Engineer: A tryptophan, side by side with a tyrosine on a helix, marks the site on this target, an integrase from Gammaproteobacteria, possibly just one domain of it. The binder is a 78-residue minibinder.

Target sequence: MEQWVRERVDTYLRHGGKTSRRAMVKRLIAILLDIRQYEPGVRQPPQIGRAHIHRYWARQSQLADRTRQDHWYALCLLWALLERPGEPPKPPLV

Starting binder: NNDTSPLPPKGIREFAVIGAVKAMRAAAKDPKLSRDQQRAKIERIFKAHRADFKSRGMKDETKMLEKGFKKVMKEFGL

Computed backbone of the complex, before any changes:
């Protein structure tokens, strides 16, 4: 998980506010480790699908709306790293 | 389609363009594909990302993507 992300984020980390971008990368790694912990079929990020993200949101129902939005931004970074068009599933309304 | 939900930060949007162009370049270099298959795959990648960016009102990113597509096609003689 972590190595896969680090190998692919150099360009992202070079531009803009480095502190906020480093925080975004750390947040994504934490999300990926959670998904791997709860999803036996997920070993590396390319194996993550929309169903895994829907179940992730179900596990995170206790998070505040702002926190879930920050997590969704991190998942948007994941989609970009995976070179997928579109966007990840959004968190459900509380 | 006209969802008022916030867009991701500009840095993530820009990085999505970089990723899409990278995928198009990879298709142009794929030795398993004929030139016609390489062009078809590049166009499929381009159209999918373009449709996505347009649907979210990402006009600057759409222009960047179009520029990247033209550059890839010219670079690889497609």
């Amino acid at each position: 998980m972590e190595q896969w992300v680090r190998e692919r984020v150099d360009t992202y980390l070079r531009h803009g506010g480095k502190t906020s971008r480093r925080a975004m990368v750390k947040r994504l790694i934490a999300i990926l480790l959670d998904i791997r912990q709860y999803e036996p079929g997920v070993r590396q990020p390319p194996q993550i699908g929309r169903a895994h993200i829907h179940r992730y949101w179900a596990r995170q129902s206790q998070l505040a709306d702002r926190t879930r939005q920050d997590h969704w931004y991190a998942l948007c970074l994941l989609w970009a790293l995976l070179e997928r068009p579109g966007e990840p599933p959004k968190p459900p309304l509380v | 389609n006209n969802d008022t939900s916030p867009l991701p930060p500009k840095g993530i949007r820009e990085f999505a363009v970089i990723g899409a162009v990278k995928a198009m370049r990879a298709a142009a270099k794929d030795p398993k594909l004929s030139r016609d298959q390489q062009r078809a795959k590049i166009e499929r990648i381009f159209k999918a990302h373009r449709a996505d960016f347009k649907s979210r009102g990402m006009k600057d990113e759409t222009k960047m993507l179009e520029k990247g597509f033209k550059k890839v096609m010219k670079e690889f003689g497609l």

How do they meet?

Analyst: Every structure and outcome here is computed from models, not measured. The binder's opening loop lays Pro8 against that tryptophan, target Trp72, and Pro9 against Tyr73. Its first helix sets Ile12 and Phe15 into a hydrophobic patch around target Tyr12 and Leu77. Its second helix follows the target loop from Pro85 to Glu87.

Engineer: Will p.His49Arg with p.Arg56Tyr let the binder engage the target more strongly?

Analyst: No, far less strongly, by prediction. In the second helix, His49 rests on target Pro85 and Arg56 forms a salt bridge with Glu87. Tyrosine cannot supply that charge, but the variant has no reliable pose, so neither substitution can be singled out.

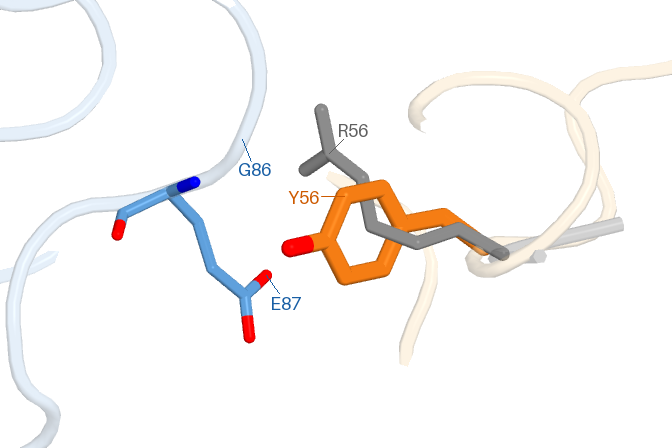
p.Arg56Tyr overlaid on the earlier pose near target Gly86 and Glu87, with the old side chain gray, the new one orange and target residues blue. The close-ups each come from a single predicted structure, whose polar contacts are dashed; only those that persist from model to model count as bonds in the text.

Engineer: Suppose p.Pro9Met and p.Ala48Ser are present. Is this a poorer binder?

Analyst: Yes, a much poorer one is predicted, with no dependable placement. Pro9 lies against target Tyr73, and Ala48, in the second helix, against Pro85. Methionine may loosen the binder's loop, while serine puts a hydroxyl at a nonpolar contact.

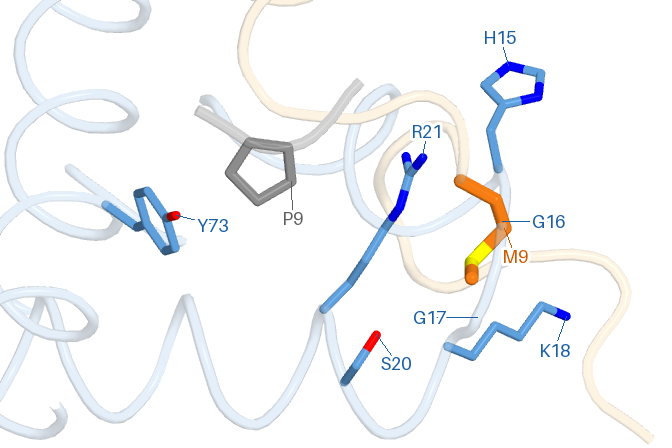
p.Pro9Met overlaid on the earlier pose, with target residues including His15, Arg21 and Tyr73.

Engineer: Would a variant with p.Phe15Gln and p.Asp52Leu beat the working design?

Analyst: Probably not; it is expected to fall far short. Phe15 nestles among target Tyr12, Leu77 and Leu81, while Asp52, in the second helix, hydrogen-bonds to the Gly86 backbone. The new contacts are too uncertain to read, though a polar amide seems a poor match for that hydrophobic patch.

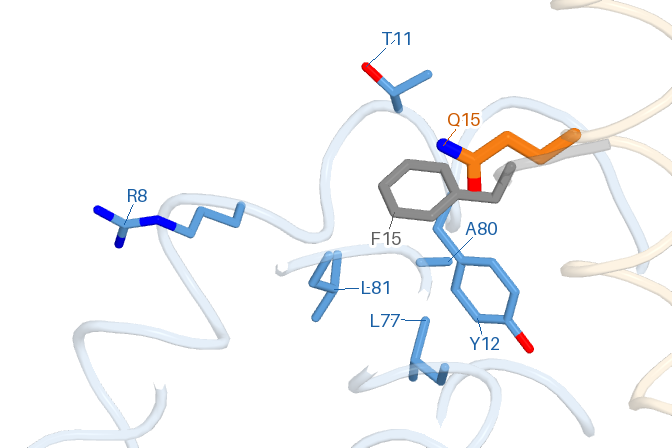
p.Phe15Gln beside target Tyr12, Leu77 and Leu81.

Engineer: With p.Pro8Ala and p.Arg56Val, does the binder hold on more firmly?

Analyst: No, much less firmly in the model, which finds no convincing pose. Alanine offers less surface than Pro8 presents to target Trp72 and Cys76, and valine cannot replace the Arg56 salt bridge to Glu87. Either loss could matter.

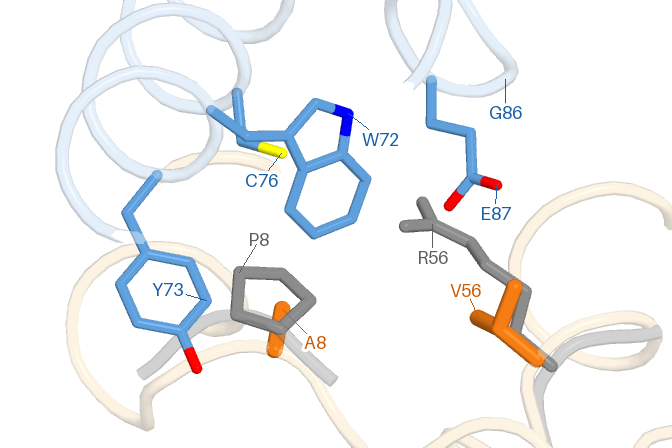
p.Arg56Val and p.Pro8Ala overlaid on the earlier pose, near target Trp72, Cys76 and Glu87.

Engineer: Are p.Asp52Ile and p.Arg56His likely to hurt the interaction?

Analyst: Yes, a large loss is predicted. Asp52 and Arg56 hold target Gly86 and Glu87 through polar contacts. Isoleucine's side chain makes no hydrogen bonds, and histidine is short and mostly neutral. Without a trustworthy pose, those remain possible reasons only.

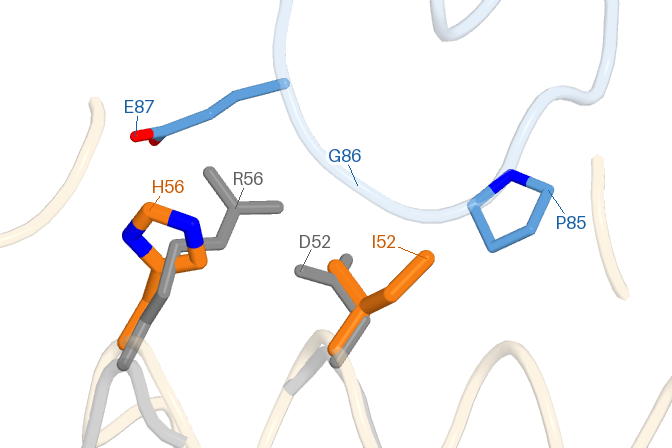
p.Asp52Ile and p.Arg56His overlaid on the earlier pose beside target Pro85, Gly86 and Glu87.

Engineer: Will p.Ile18Glu with p.Asp52Phe strengthen engagement?

Analyst: Yes, the predicted gain is large. In the first helix, Ile18 only grazes target Thr11, whereas Glu18 hydrogen-bonds to it. Phe52 gives up aspartate's backbone hydrogen bond and Pro85 contact, and lies against Gly86 and Glu87. A flat ring may suit the exposed backbone at glycine, and it removes a negative charge near Glu87. Binder Ser5 also gains packing with target Lys90, and Pro8 with Tyr73. The credit cannot be divided, and both substitutions enter the working design.

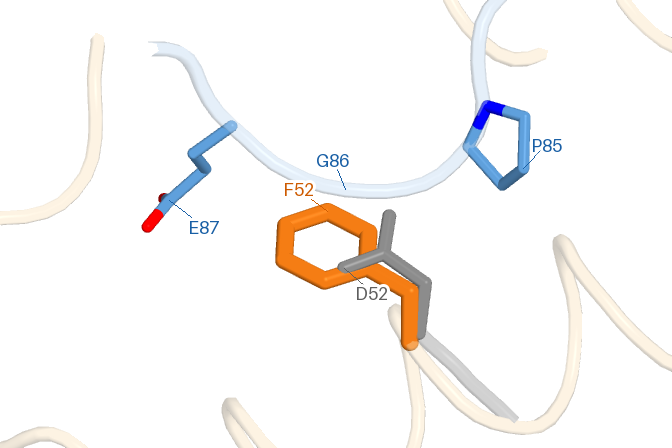
p.Asp52Phe beside target Pro85, Gly86 and Glu87.

Engineer: Suppose it now carries p.Pro9Leu and p.Ala16Met. Does binding get poorer?

Analyst: Yes, far poorer by prediction, and the pose is unresolved. Leucine lacks the rigid ring that Pro9 sets against target Tyr73. Ala16, in the first helix, just brushes target Ala80, and methionine may be too bulky there.

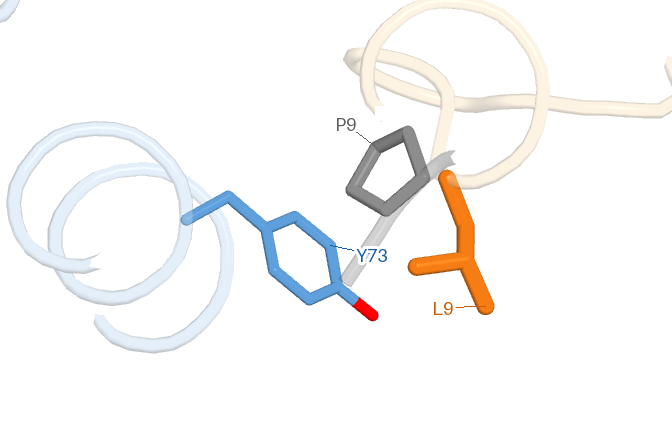
p.Pro9Leu beside target Tyr73.

Engineer: Would p.Phe15Val with p.His49Leu outdo the working design?

Analyst: Probably not; it falls well behind in the model, with no credible placement. Phe15 spans target Tyr12, Leu77, Ala80 and Leu81. Valine is hydrophobic too, but probably too short to fill that space. Replacing the His49 ring on target Pro85 may also contribute.

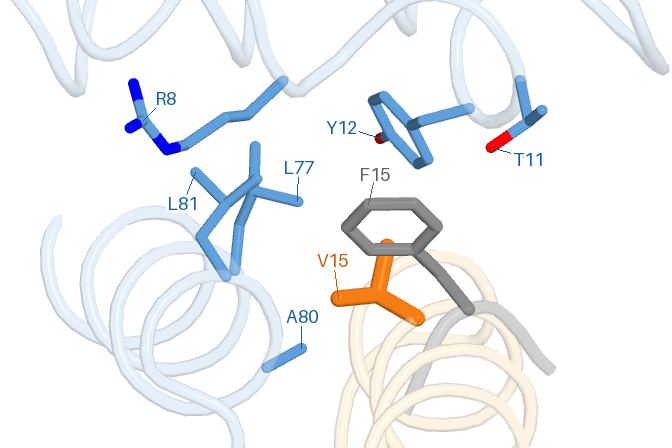
p.Phe15Val overlaid on the earlier pose among target Tyr12, Leu77, Ala80 and Leu81.

Engineer: Given p.Ala16Gln and p.Phe52His, is the hold firmer?

Analyst: No, it is predicted to be less firm. Gln16 presses on target Ala80, which alanine hardly reaches. His52 keeps the packing on Gly86 and Glu87 and adds hydrogen bonds to Glu87 and the Gly86 backbone. Those gains don't explain the decline, though burying polar groups costs them their bonds to water.

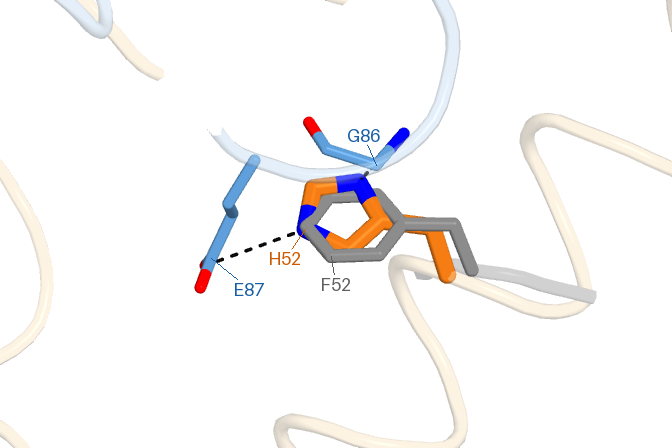
p.Phe52His beside target Gly86 and Glu87.

Engineer: Are p.Ala26Arg and p.Arg56Lys likely to do harm?

Analyst: No, they are expected to help. Ala26, in the first helix, has no lasting contact, but Arg26 reaches target Glu83 and forms a salt bridge. Lys56 keeps arginine's bridge to Glu87, along with its nearness to the like-charged Lys90. The added bridge is the plausible reason, though it is not isolated. Both substitutions carry forward.

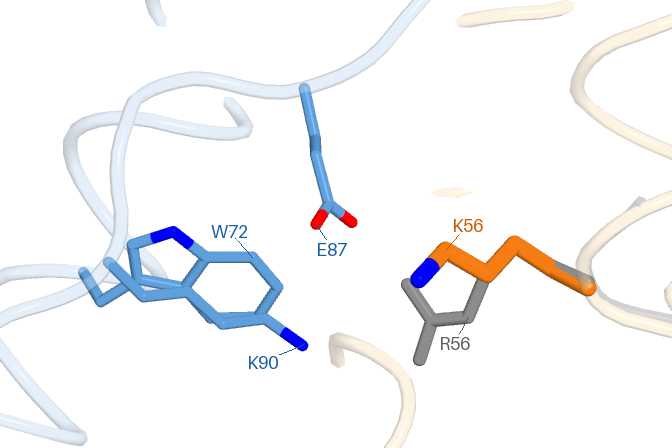
p.Arg56Lys with target Trp72, Glu87 and Lys90.

Engineer: Will p.Leu7Lys and p.Ala16Arg make for stronger engagement?

Analyst: No, the model makes it much weaker. Loop position 7 skims target Tyr73 either way. Arg16 leans on Ala80 and hydrogen-bonds to the target backbone at Arg84, Pro85 and Gly86. However, binder Pro8 loses Tyr73, Glu18 loses its bond to Thr11, and Ala23 loses Glu83. Fitting the arginine may shift the whole binder.

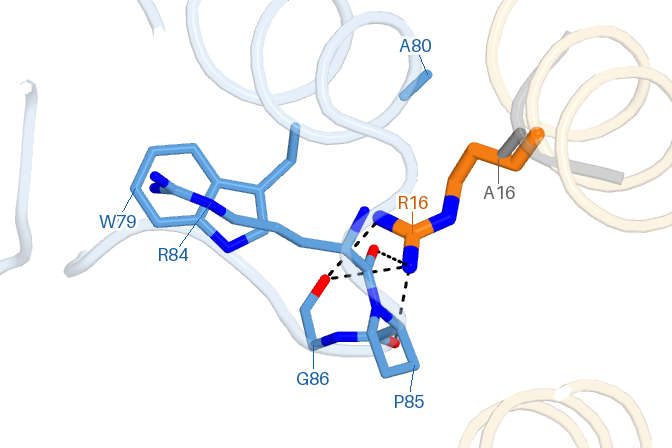
p.Ala16Arg with target Ala80, Arg84, Pro85 and Gly86.

Engineer: Suppose p.Pro8Arg comes with p.Ala23Tyr. Is the binder worse for it?

Analyst: Yes, far worse in predicted binding, and no pose is secure. Pro8 fits against target Trp72, Tyr73 and Cys76, while Ala23, in the first helix, sits against Glu83. Both replacements are much larger and could crowd those contacts.

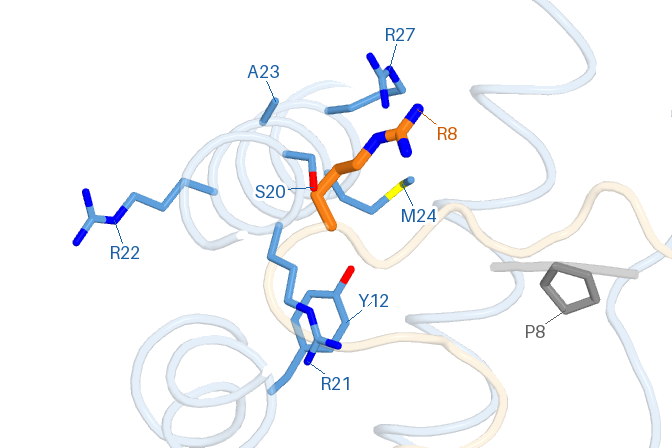
p.Pro8Arg overlaid on the earlier pose, with target residues including Tyr12, Arg21 and Met24.

Engineer: Would a variant with p.Ala16Met and p.His49Phe come out ahead?

Analyst: Probably not; it is expected to trail by a wide margin. Met16 gains packing on target Ala80, and Phe49 adds Glu83 to histidine's contacts with Arg84 and Pro85. Yet binder Pro8 again parts from Tyr73, and Ala23 from Glu83. Local gains seem to come at the expense of the overall fit.

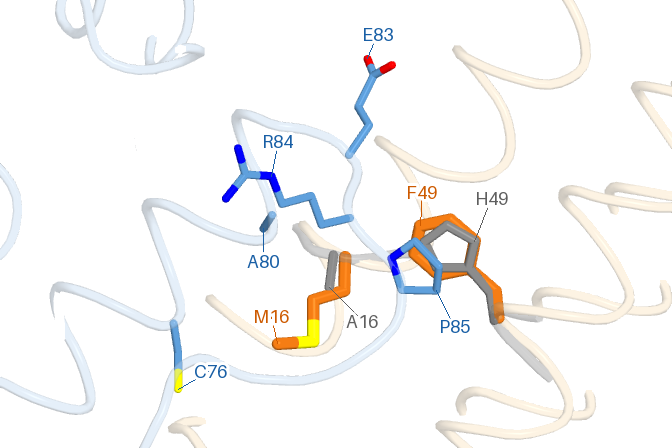
p.His49Phe and p.Ala16Met near target Ala80, Glu83, Arg84 and Pro85.

Engineer: With p.Gly11Glu and p.Gly19Gln, does the binder grip more firmly?

Analyst: Yes, more firmly, by prediction. Both glycines lie in the first helix and scarcely meet the target. Glu11 now packs against target Tyr12 and Arg21, while Gln19 rests on Ala80 and hydrogen-bonds to its backbone. The side chains probably fill vacant space, and replacing glycine generally steadies a helix. Although Glu18 loses its bond to target Thr11, the pair joins the working design.

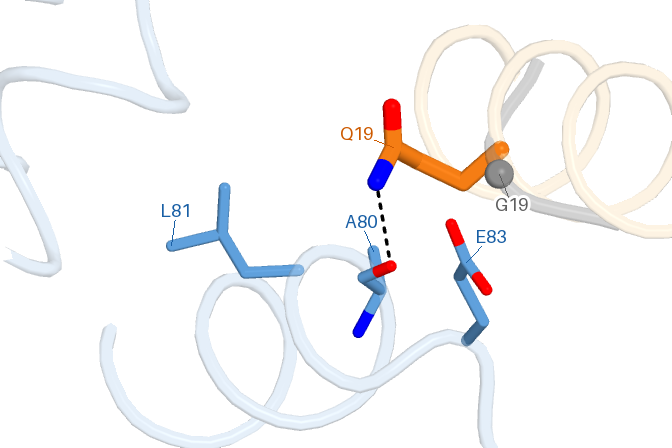
p.Gly19Gln beside target Ala80, Leu81 and Glu83.

Engineer: Is p.Leu7Lys with p.Glu18Gln likely to hurt?

Analyst: No, predicted binding stays about the same, and the working design stands. Lys7 brushes target Trp72 as well as Tyr73, and position 18 only grazes Thr11 and His15 with either side chain. Both positions look peripheral here, which suggests Arg16 was the larger problem in the earlier Lys7 variant.

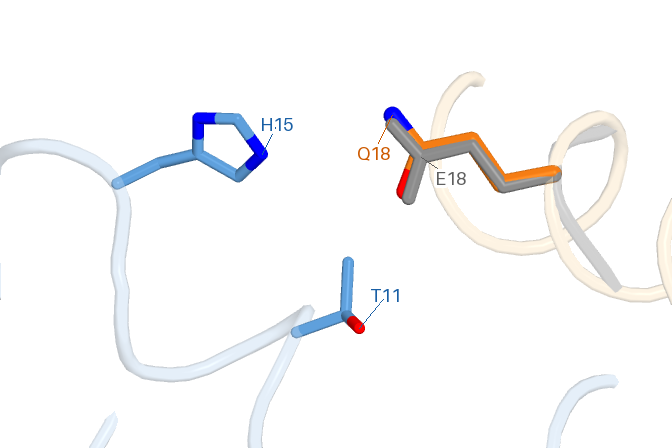
p.Glu18Gln beside target Thr11 and His15.

Engineer: Will p.Glu11Asp and p.Ala16Met engage the target more strongly?

Analyst: No, less strongly in the model. The shorter Asp11 forms a salt bridge with target Arg21 but gives up glutamate's packing on Tyr12. Met16 makes only glancing contact with Cys76 and Ala80. The lost packing may outweigh the bridge, though methionine could equally be responsible.

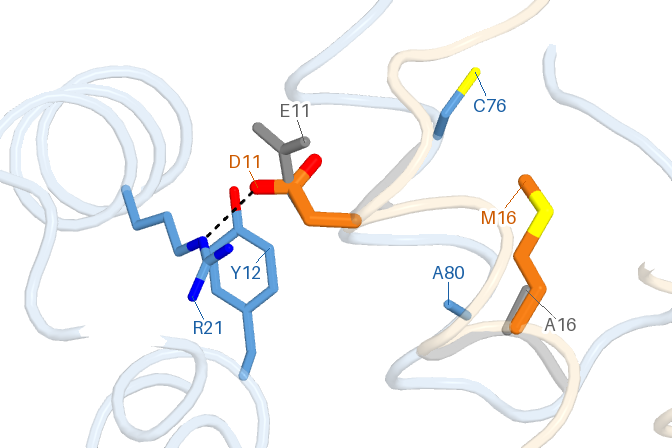
p.Glu11Asp and p.Ala16Met with target Tyr12, Arg21, Cys76 and Ala80.

Engineer: Suppose p.Phe15Trp and p.Arg26Met are present. Is it a poorer binder?

Analyst: Yes, a much poorer one is predicted. Trp15 keeps target Tyr12 and Leu81 and reaches Thr11, but leaves Leu77 and Ala80. Binder Glu11 and Ile12 both lose target Tyr12, and Ile12 also loses Leu77, as though the larger ring pries the helix away. Met26 also forfeits the salt bridge to Glu83.

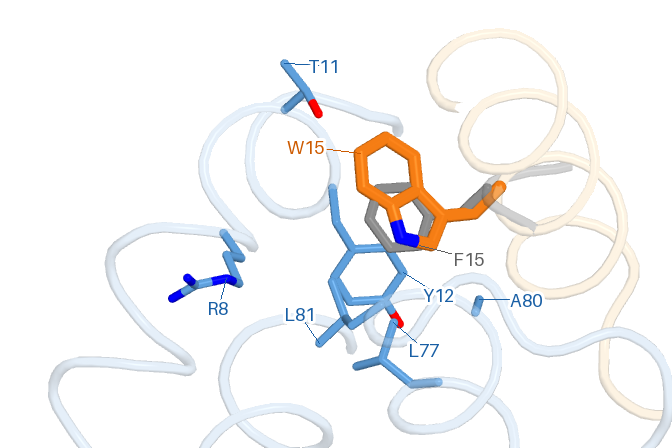
p.Phe15Trp among target Thr11, Tyr12, Leu77, Ala80 and Leu81.

Engineer: Which design comes out best overall?

Analyst: The one carrying p.Gly11Glu, p.Ile18Glu, p.Gly19Gln, p.Ala26Arg, p.Asp52Phe and p.Arg56Lys. Its modelled interface is confident, and its predicted binding is far better than the starting design's.

Final binder: NNDTSPLPPKEIREFAVEQAVKAMRRAAKDPKLSRDQQRAKIERIFKAHRAFFKSKGMKDETKMLEKGFKKVMKEFGL

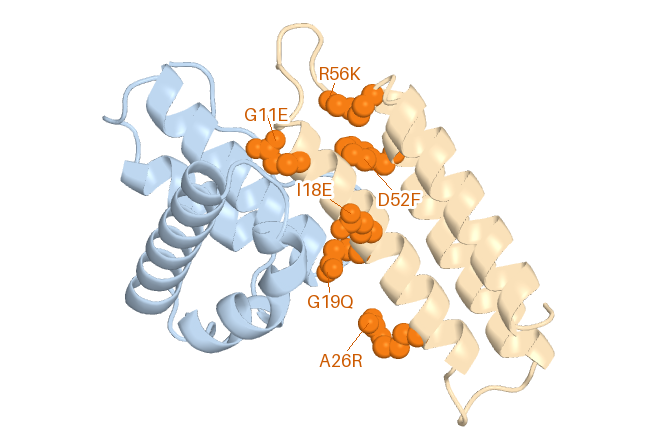
The whole final complex, with the target pale blue, the binder pale orange and side chains that differ from the start as orange spheres.

Engineer: What does this target want from a binder?

Analyst: The predictions favor a snug hydrophobic center, with binder Ile12 and Phe15 on the patch around target Tyr12 and Leu77, and prolines at 8 and 9 against the Trp72 and Tyr73 region. Around that, they favor glutamate at binder position 11, long enough to reach target Tyr12 and Arg21, and glutamine at 19 for the Ala80 backbone. Along the target loop, they favor Ala48 and His49 on Pro85, phenylalanine at 52 over Gly86, and positive side chains at 26 and 56 facing Glu83 and Glu87.

They weigh against replacing either proline, changing the size or polarity of Phe15, enlarging Ala16 or removing the charge at 56. Substitutions always come in pairs here, so each preference is an inference, and added contacts are no guarantee of better predicted binding, especially when existing ones are displaced.